# Mutating a nanobody against a bacterial DUF4160 domain-containing protein

Target sequence: MPVVFEKDGYKFFFYSNDHRPVHVHVRHGDGEAVFDVEDGVELRESQSMKVNELSRAQRLAREHRQLIVEKWYEHLG

Starting nanobody, numbered sequentially rather than by an antibody scheme: QVQLQESGGGLVQAGGSLRLSCAVSGIIFSRASFYWYRQAPGKQRELVAIITKSGLTVYADSAKGRFTISRDNTKNTVYLQMDNLKPEDTAVYYCNAYLGIDEYWGQGTQVTVSS

Modelled complex:
Amino acid sequence: MPVVFEKDGYKFFFYSNDHRPVHVHVRHGDGEAVFDVEDGVELRESQSMKVNELSRAQRLAREHRQLIVEKWYEHLG
Amino acid sequence: QVQLQESGGGLVQAGGSLRLSCAVSGIIFSRASFYWYRQAPGKQRELVAIITKSGLTVYADSAKGRFTISRDNTKNTVYLQMDNLKPEDTAVYYCNAYLGIDEYWGQGTQVTVSS
């Protein structure tokens, strides 16, 4: 489970067999979400995340979008 | 020219209901995700509800059970149904959209809930 980065208790990672479109998983506490990052940052899925956690996770994903995409092609592409 | 135009705000007594609308033009509505934010006087803007392009919805704890976000692709309109309103819901409500890397904001509509 490659970790892309971790900040403020948010862990961004891939599963080793993930498929396109380019996306990233994030965990914070007991919650998890998935963001599609191929064309900007779009929430795909959410489980047990509060809306303020999702807002912060989305901001972090936007700030690090180029890193996420770069790591995707390094690990999965 | 992208436009997000909110409407439906106003003055309502506590316990009442309002339906906010956000009319959207200038983007491909079905490919965008939409957000309702609110900002009360002297407070930071806070996210109230999300509806994604796939129809996934997420609500702030303060809105759960009372507010419902929805979208109508035939009218290119996003709604926020607000029931059982409380004075604490008094704020300017903003429609926000994401399409790809682009972000768009409406001008806001005032909601005032009297006790």

Every structure and effect on binding described here was computed, not measured.

## Design 1

The nanobody mutations Y35T and G100K were examined together, and predicted binding matched that of the starting baseline, which was kept. In CDR1, the shorter T35 lost the tyrosine's hydrogen bond to target Q58, and S33 lost its bond to target E42. In CDR3, K100 packed against target D39, while Y98 reached target V41 and E103 formed a salt bridge with target R62. Gains and losses may have cancelled.

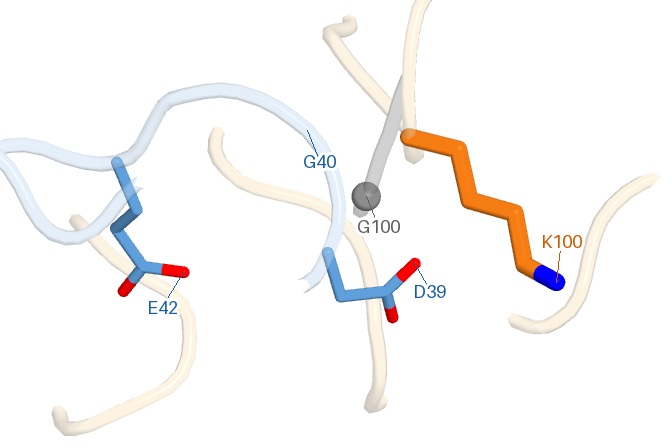
G100K beside target D39, G40 and E42, with the old side chain gray, the new one orange and target residues blue. These views use one predicted model apiece and draw its polar contacts as dashes; only those that persist from model to model count as bonds in the text.

## Design 2

When Y59I and I101Y were made, predicted binding went up, and this design became the baseline. In CDR3, I101 had only grazed target G40, whereas Y101 packed against G40 and R65 and hydrogen-bonded to R65, as a large ring with a polar tip can. Binder I50 also gained contact with target L54. Position 59, in CDR2, only brushed target V51 with either side chain, but its contribution could not be separated.

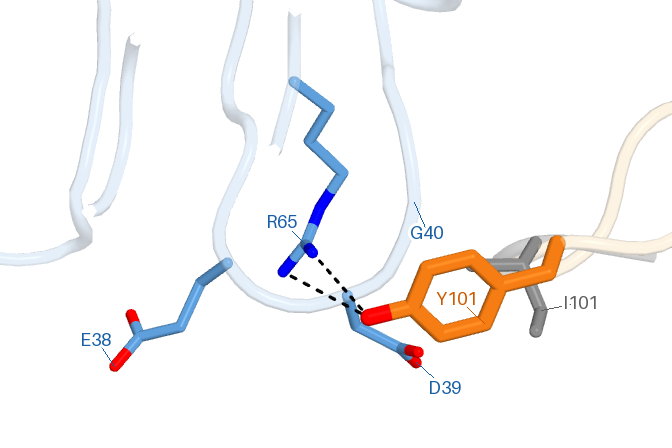
I101Y beside target E38, D39, G40 and R65.

## Design 3

The Y35T and L56S pair was classed as strongly affinity-reducing in the prediction, and no reliable complex emerged. In CDR2, L56 had rested on target L43 and E45, a surface that small, polar serine would cover poorly. Because Y35T had been tolerated in design 1, L56S was the likelier cause, although the backgrounds differed.

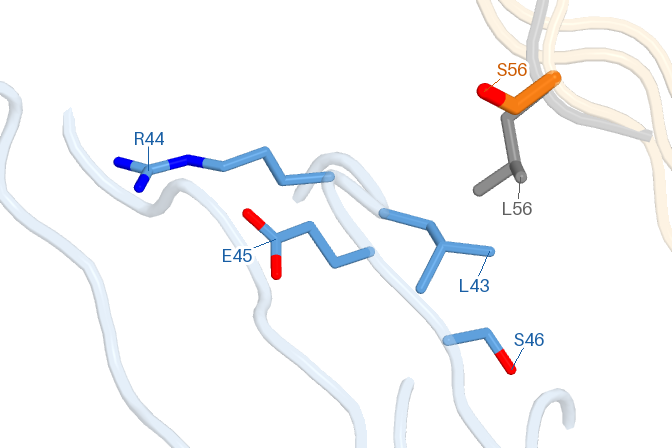
L56S, overlaid on the earlier design's pose, near target L43, R44, E45 and S46.

## Design 4

Introduced into the binder, Y35L and I50V severely compromised predicted affinity, leaving the binding mode uncertain. Leucine could not replace the hydrogen bond from Y35 to target Q58, and valine shortened the CDR2 side chain that had packed against target L54. Either could have weakened the hold on this target helix.

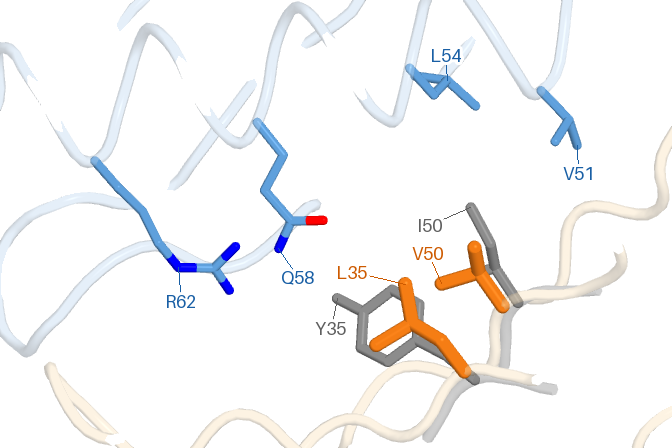
Y35L and I50V near target V51, L54, Q58 and R62.

## Design 5

Compared with the baseline, S54D with Y98Q was predicted to bind far more strongly, and both were carried forward. Y98 had packed against and hydrogen-bonded to target R62. Q98, whose amide can both donate and accept hydrogen bonds, bonded to target Q58 as well as R62.

Position 54 made no lasting contact before or after, yet binder K53 and D61 gained salt bridges to target E42 and K50, respectively. Binder I50 also packed against target V51, while S33 lost its bond to target E42. The benefit may therefore have come from a wider adjustment of the interface.

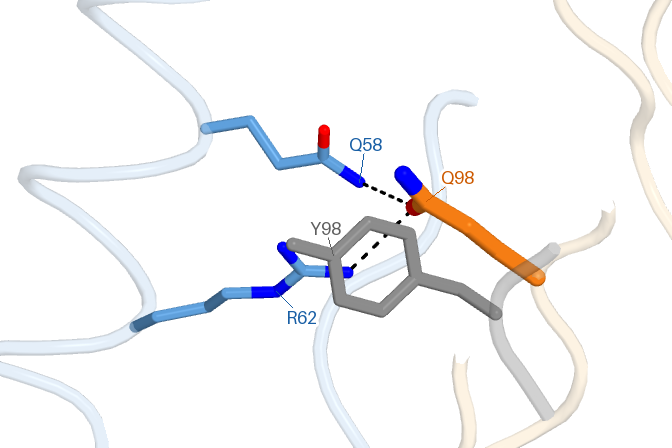
Y98Q beside target Q58 and R62.

## Design 6

V58A and Y101I were examined next, and the result was a large predicted loss, with no dependable pose. Alanine trimmed the CDR2 valine that had covered target V51 and L54, while isoleucine removed the ring and hydroxyl that had engaged target R65. Two separate contact regions were probably weakened at once.

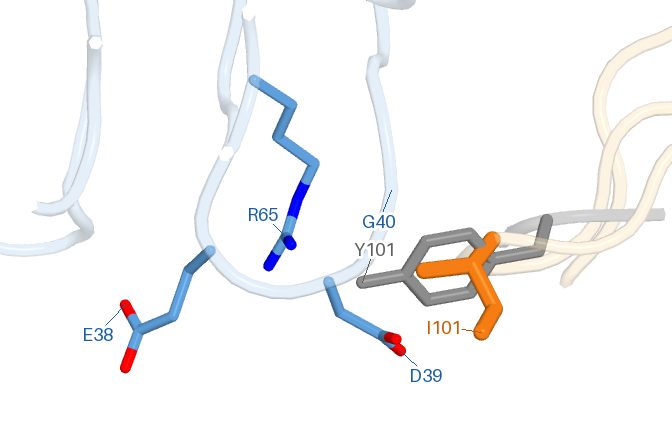
Y101I near target E38, D39, G40 and R65.

## Design 7

With Y35F and V58I in place, predicted binding went down. Y35 had by then only brushed target Q58, and F35 made no persistent contact. I58 kept the valine's contacts with target V51 and L54 and added S46. These contacts did not readily explain the decline.

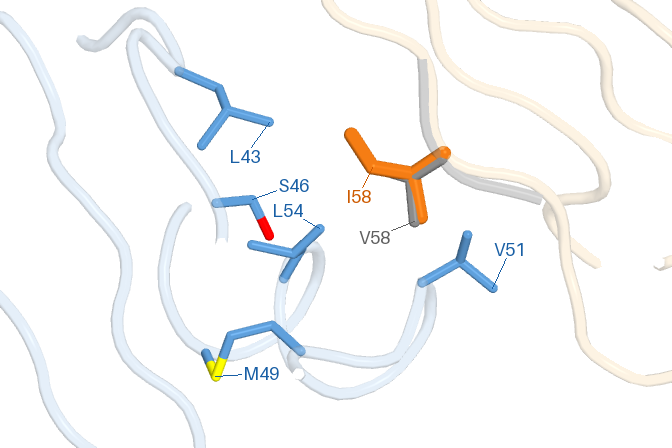
V58I beside target L43, S46, M49, V51 and L54.

## Design 8

The combination of I50L and Y101S was predicted to be strongly affinity-reducing. Leucine, branched differently from isoleucine, packed against target L43 instead of V51 and L54. S101 exchanged the tyrosine's contacts with target G40 and R65 for a backbone hydrogen bond to D39. New packing between binder A60 and target V51 apparently did not compensate.

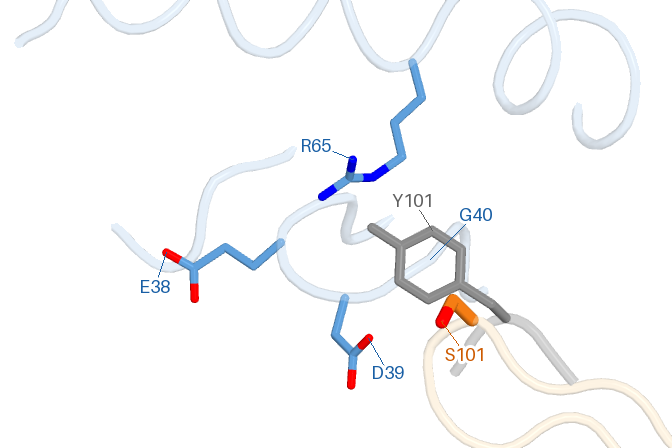
Y101S beside target E38, D39, G40 and R65.

## Design 9

Once introduced, L56I and I59V left the modelled affinity badly impaired. L56 had packed against L43 and E45 on the target strand, but I56 merely grazed R44. Position 59 stayed at the edge of target V51. The contacts suggested that leucine's shape mattered at 56, beyond its hydrophobicity, although I59V may have contributed.

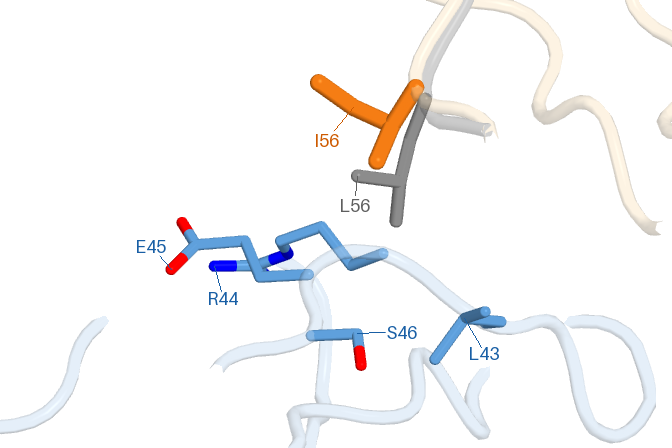
L56I beside target L43, R44, E45 and S46.

## Design 10

Against the baseline, Y35D with I50V was far weaker in the prediction and gave no trustworthy pose. Valine again shortened the side chain covering target V51 and L54. Aspartate may also have placed a charge where it was costly to bury. I50V had now accompanied two large losses, both times alongside a mutation at 35.

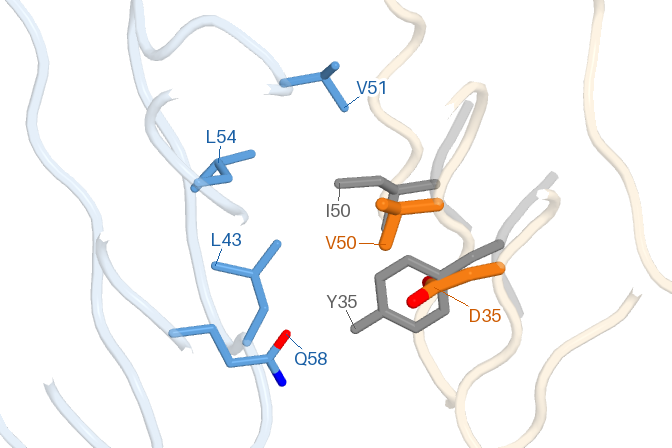
I50V and Y35D near target L43, V51, L54 and Q58.

## Design 11

Examination of T52L with V58L showed a large loss of predicted binding, and the complex could not be modelled reliably. T52 had packed against target L43, and V58 against target V51 and L54. Replacing both compact, β-branched CDR2 residues with longer leucines may have crowded this hydrophobic patch.

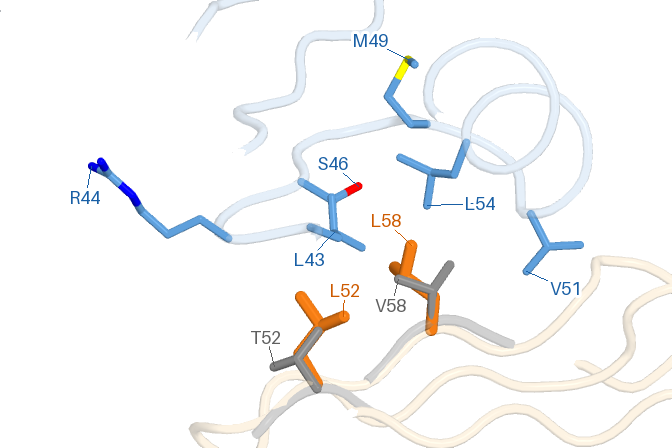
V58L and T52L, overlaid on the earlier design's pose, near target L43, V51 and L54.

## Design 12

When G100P and Y101L were made, predicted binding fell sharply. G100 had only skimmed the target, whereas P100 packed against target G40 and E42 and formed a backbone hydrogen bond with V41. L101 packed against target D39 and G40 but lost R65. That loss, or proline's restriction of the loop, may have outweighed the new contacts.

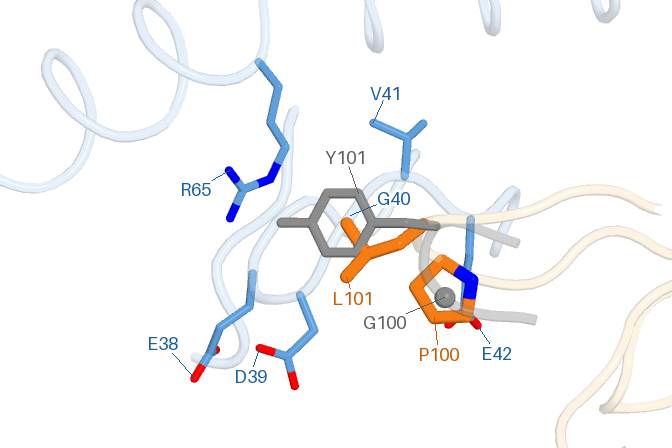
G100P and Y101L beside target D39, G40, V41, E42 and R65.

## Design 13

I59Y with Y101D was classed as strongly affinity-reducing in the model. D101 lost target R65 but kept G40, hydrogen-bonded to the V41 backbone and formed a salt bridge with R62. Y59 still only brushed target V51, and binder I50 lost its packing against target V51 and L54. Favorable charge pairing alone did not ensure a predicted gain.

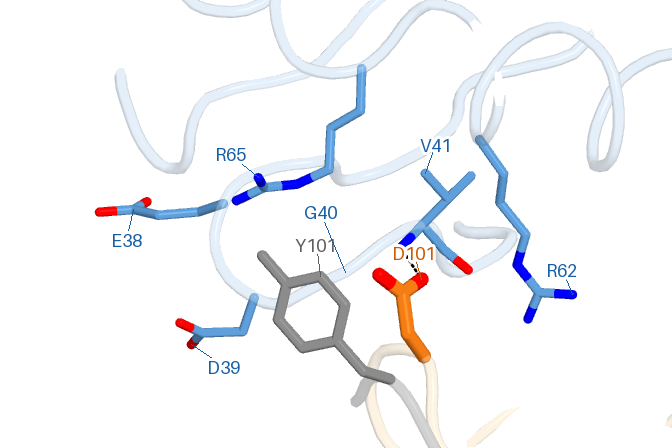
Y101D beside target G40, V41, R62 and R65.

## Design 14

Introduced together, R31Y, I50L, L56G and Y101F greatly compromised predicted affinity, and no convincing pose remained. They removed the CDR1 charge that had paired with target D39, reshaped the side chain on target V51 and L54, deleted the one on L43 and E45, and removed the hydroxyl available to R65. No single mutation could be blamed.

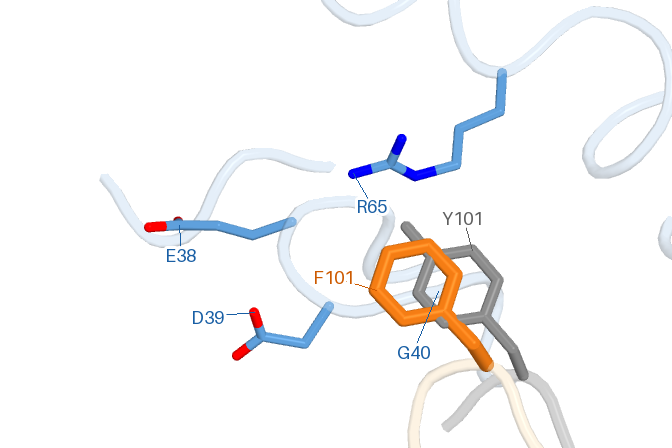
Y101F near target E38, D39, G40 and R65.

## Design 15

Relative to the baseline, I59Y with Y101G was predicted to be much weaker, with no well-defined pose. Glycine left no side chain for target G40 and R65 and may have loosened CDR3. As in design 13, tyrosine had also been restored at 59, so the effects could not be separated.

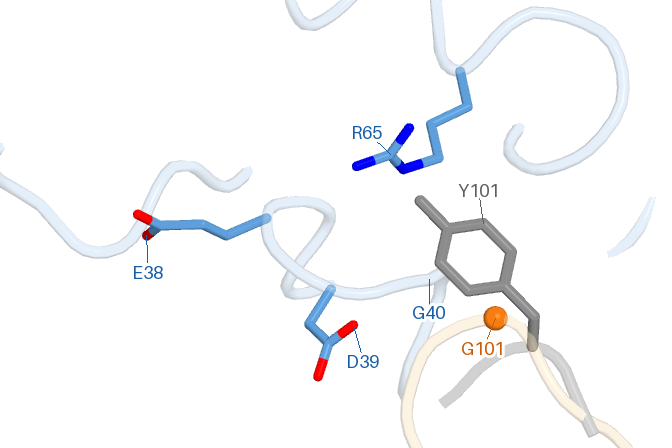
Y101G near target E38, D39, G40 and R65.

## Design 16

F34I, T57Q, L99I and Y101D were examined together, and the result was a gain in predicted binding that made this the baseline. Positions 34 and 57 stayed clear of the target, and I99 only grazed target E42. D101 traded target R65 for packing and a salt bridge with R62, kept G40 and bonded to the V41 backbone. Target R62 also gained a hydrogen bond from the binder's G100 backbone and a salt bridge from E103.

Binder I50 lost target V51 and L54 here as in design 13, so that loss could not by itself explain the earlier result. Retaining I59, or adding the other three mutations, may have made the difference.

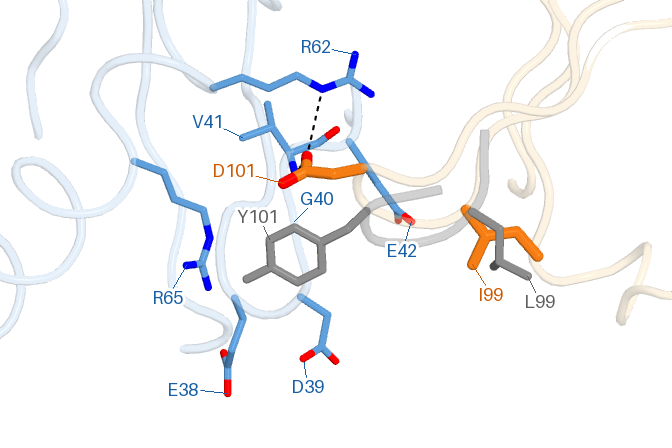
Y101D and L99I beside target G40, V41, E42, R62 and R65.

## Design 17

With L56N, I59N, I99L and D101N, predicted binding dropped steeply and the pose became unreliable. N101 lacked the charge that had paired with target R62, and N56 put a polar group where leucine had covered target L43. Both were plausible causes, although the peripheral mutations at 59 and 99 could not be excluded.

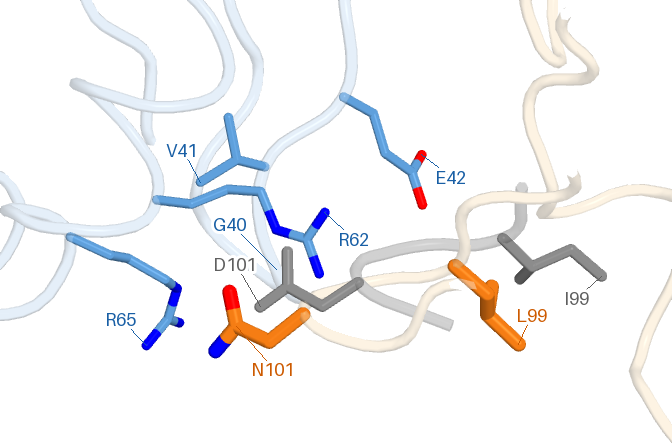
D101N and I99L near target G40, V41, E42 and R62.

## Design 18

The V58L and E103D pair was predicted to reduce affinity greatly. L58 kept target L54 but exchanged V51 for S46. The shorter D103 retained the salt bridge to target R62, although binder D101 no longer packed against that arginine. Even conservative mutations apparently disturbed the fit.

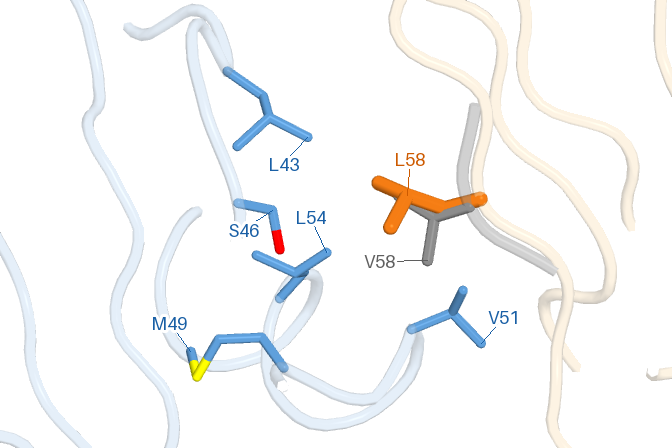
V58L beside target L43, S46, M49, V51 and L54.

## The final design and the target's preferences

Design 16 was the best overall and was predicted to bind far better than the starting nanobody. It carried F34I, S54D, T57Q, Y59I, Y98Q, L99I and I101D.

Final sequence: QVQLQESGGGLVQAGGSLRLSCAVSGIIFSRASIYWYRQAPGKQRELVAIITKDGLQVIADSAKGRFTISRDNTKNTVYLQMDNLKPEDTAVYYCNAQIGDDEYWGQGTQVTVSS

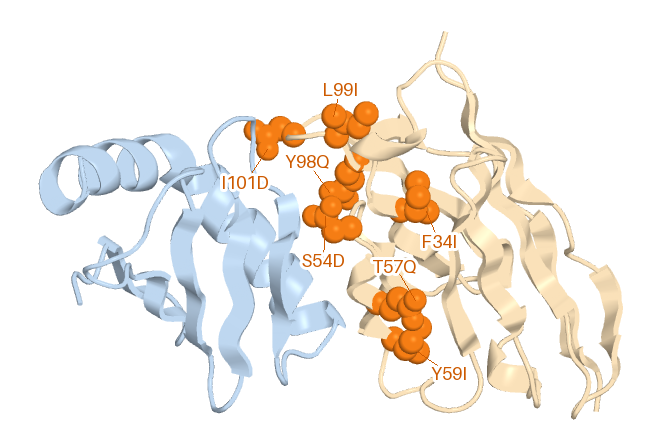
The final complex, with the target pale blue, the binder pale orange and side chains that differ from the start shown as orange spheres.

The predictions favored closely fitted side chains over the target's hydrophobic patch: binder I50, T52 and L56 on L43, binder L47 on V51, and binder V58 on V51 and L54. Flanking salt bridges joined binder K53 to target E42 and binder D61 to target K50.

Target R62 was best served by a polar, acidic CDR3: an amide at 98 that also reached target Q58, the glycine backbone at 100, and carboxylates at 101 and 103. Tyrosine at 101 offered an alternative contact with target R65, and aspartate there was favored only with its accompanying residues.

The predictions argued against shrinking, enlarging or rebranching binder residues 50, 52, 56 and 58, replacing I59, or shortening E103. Because mutations were always tested in groups, these preferences remained inferences about individual positions.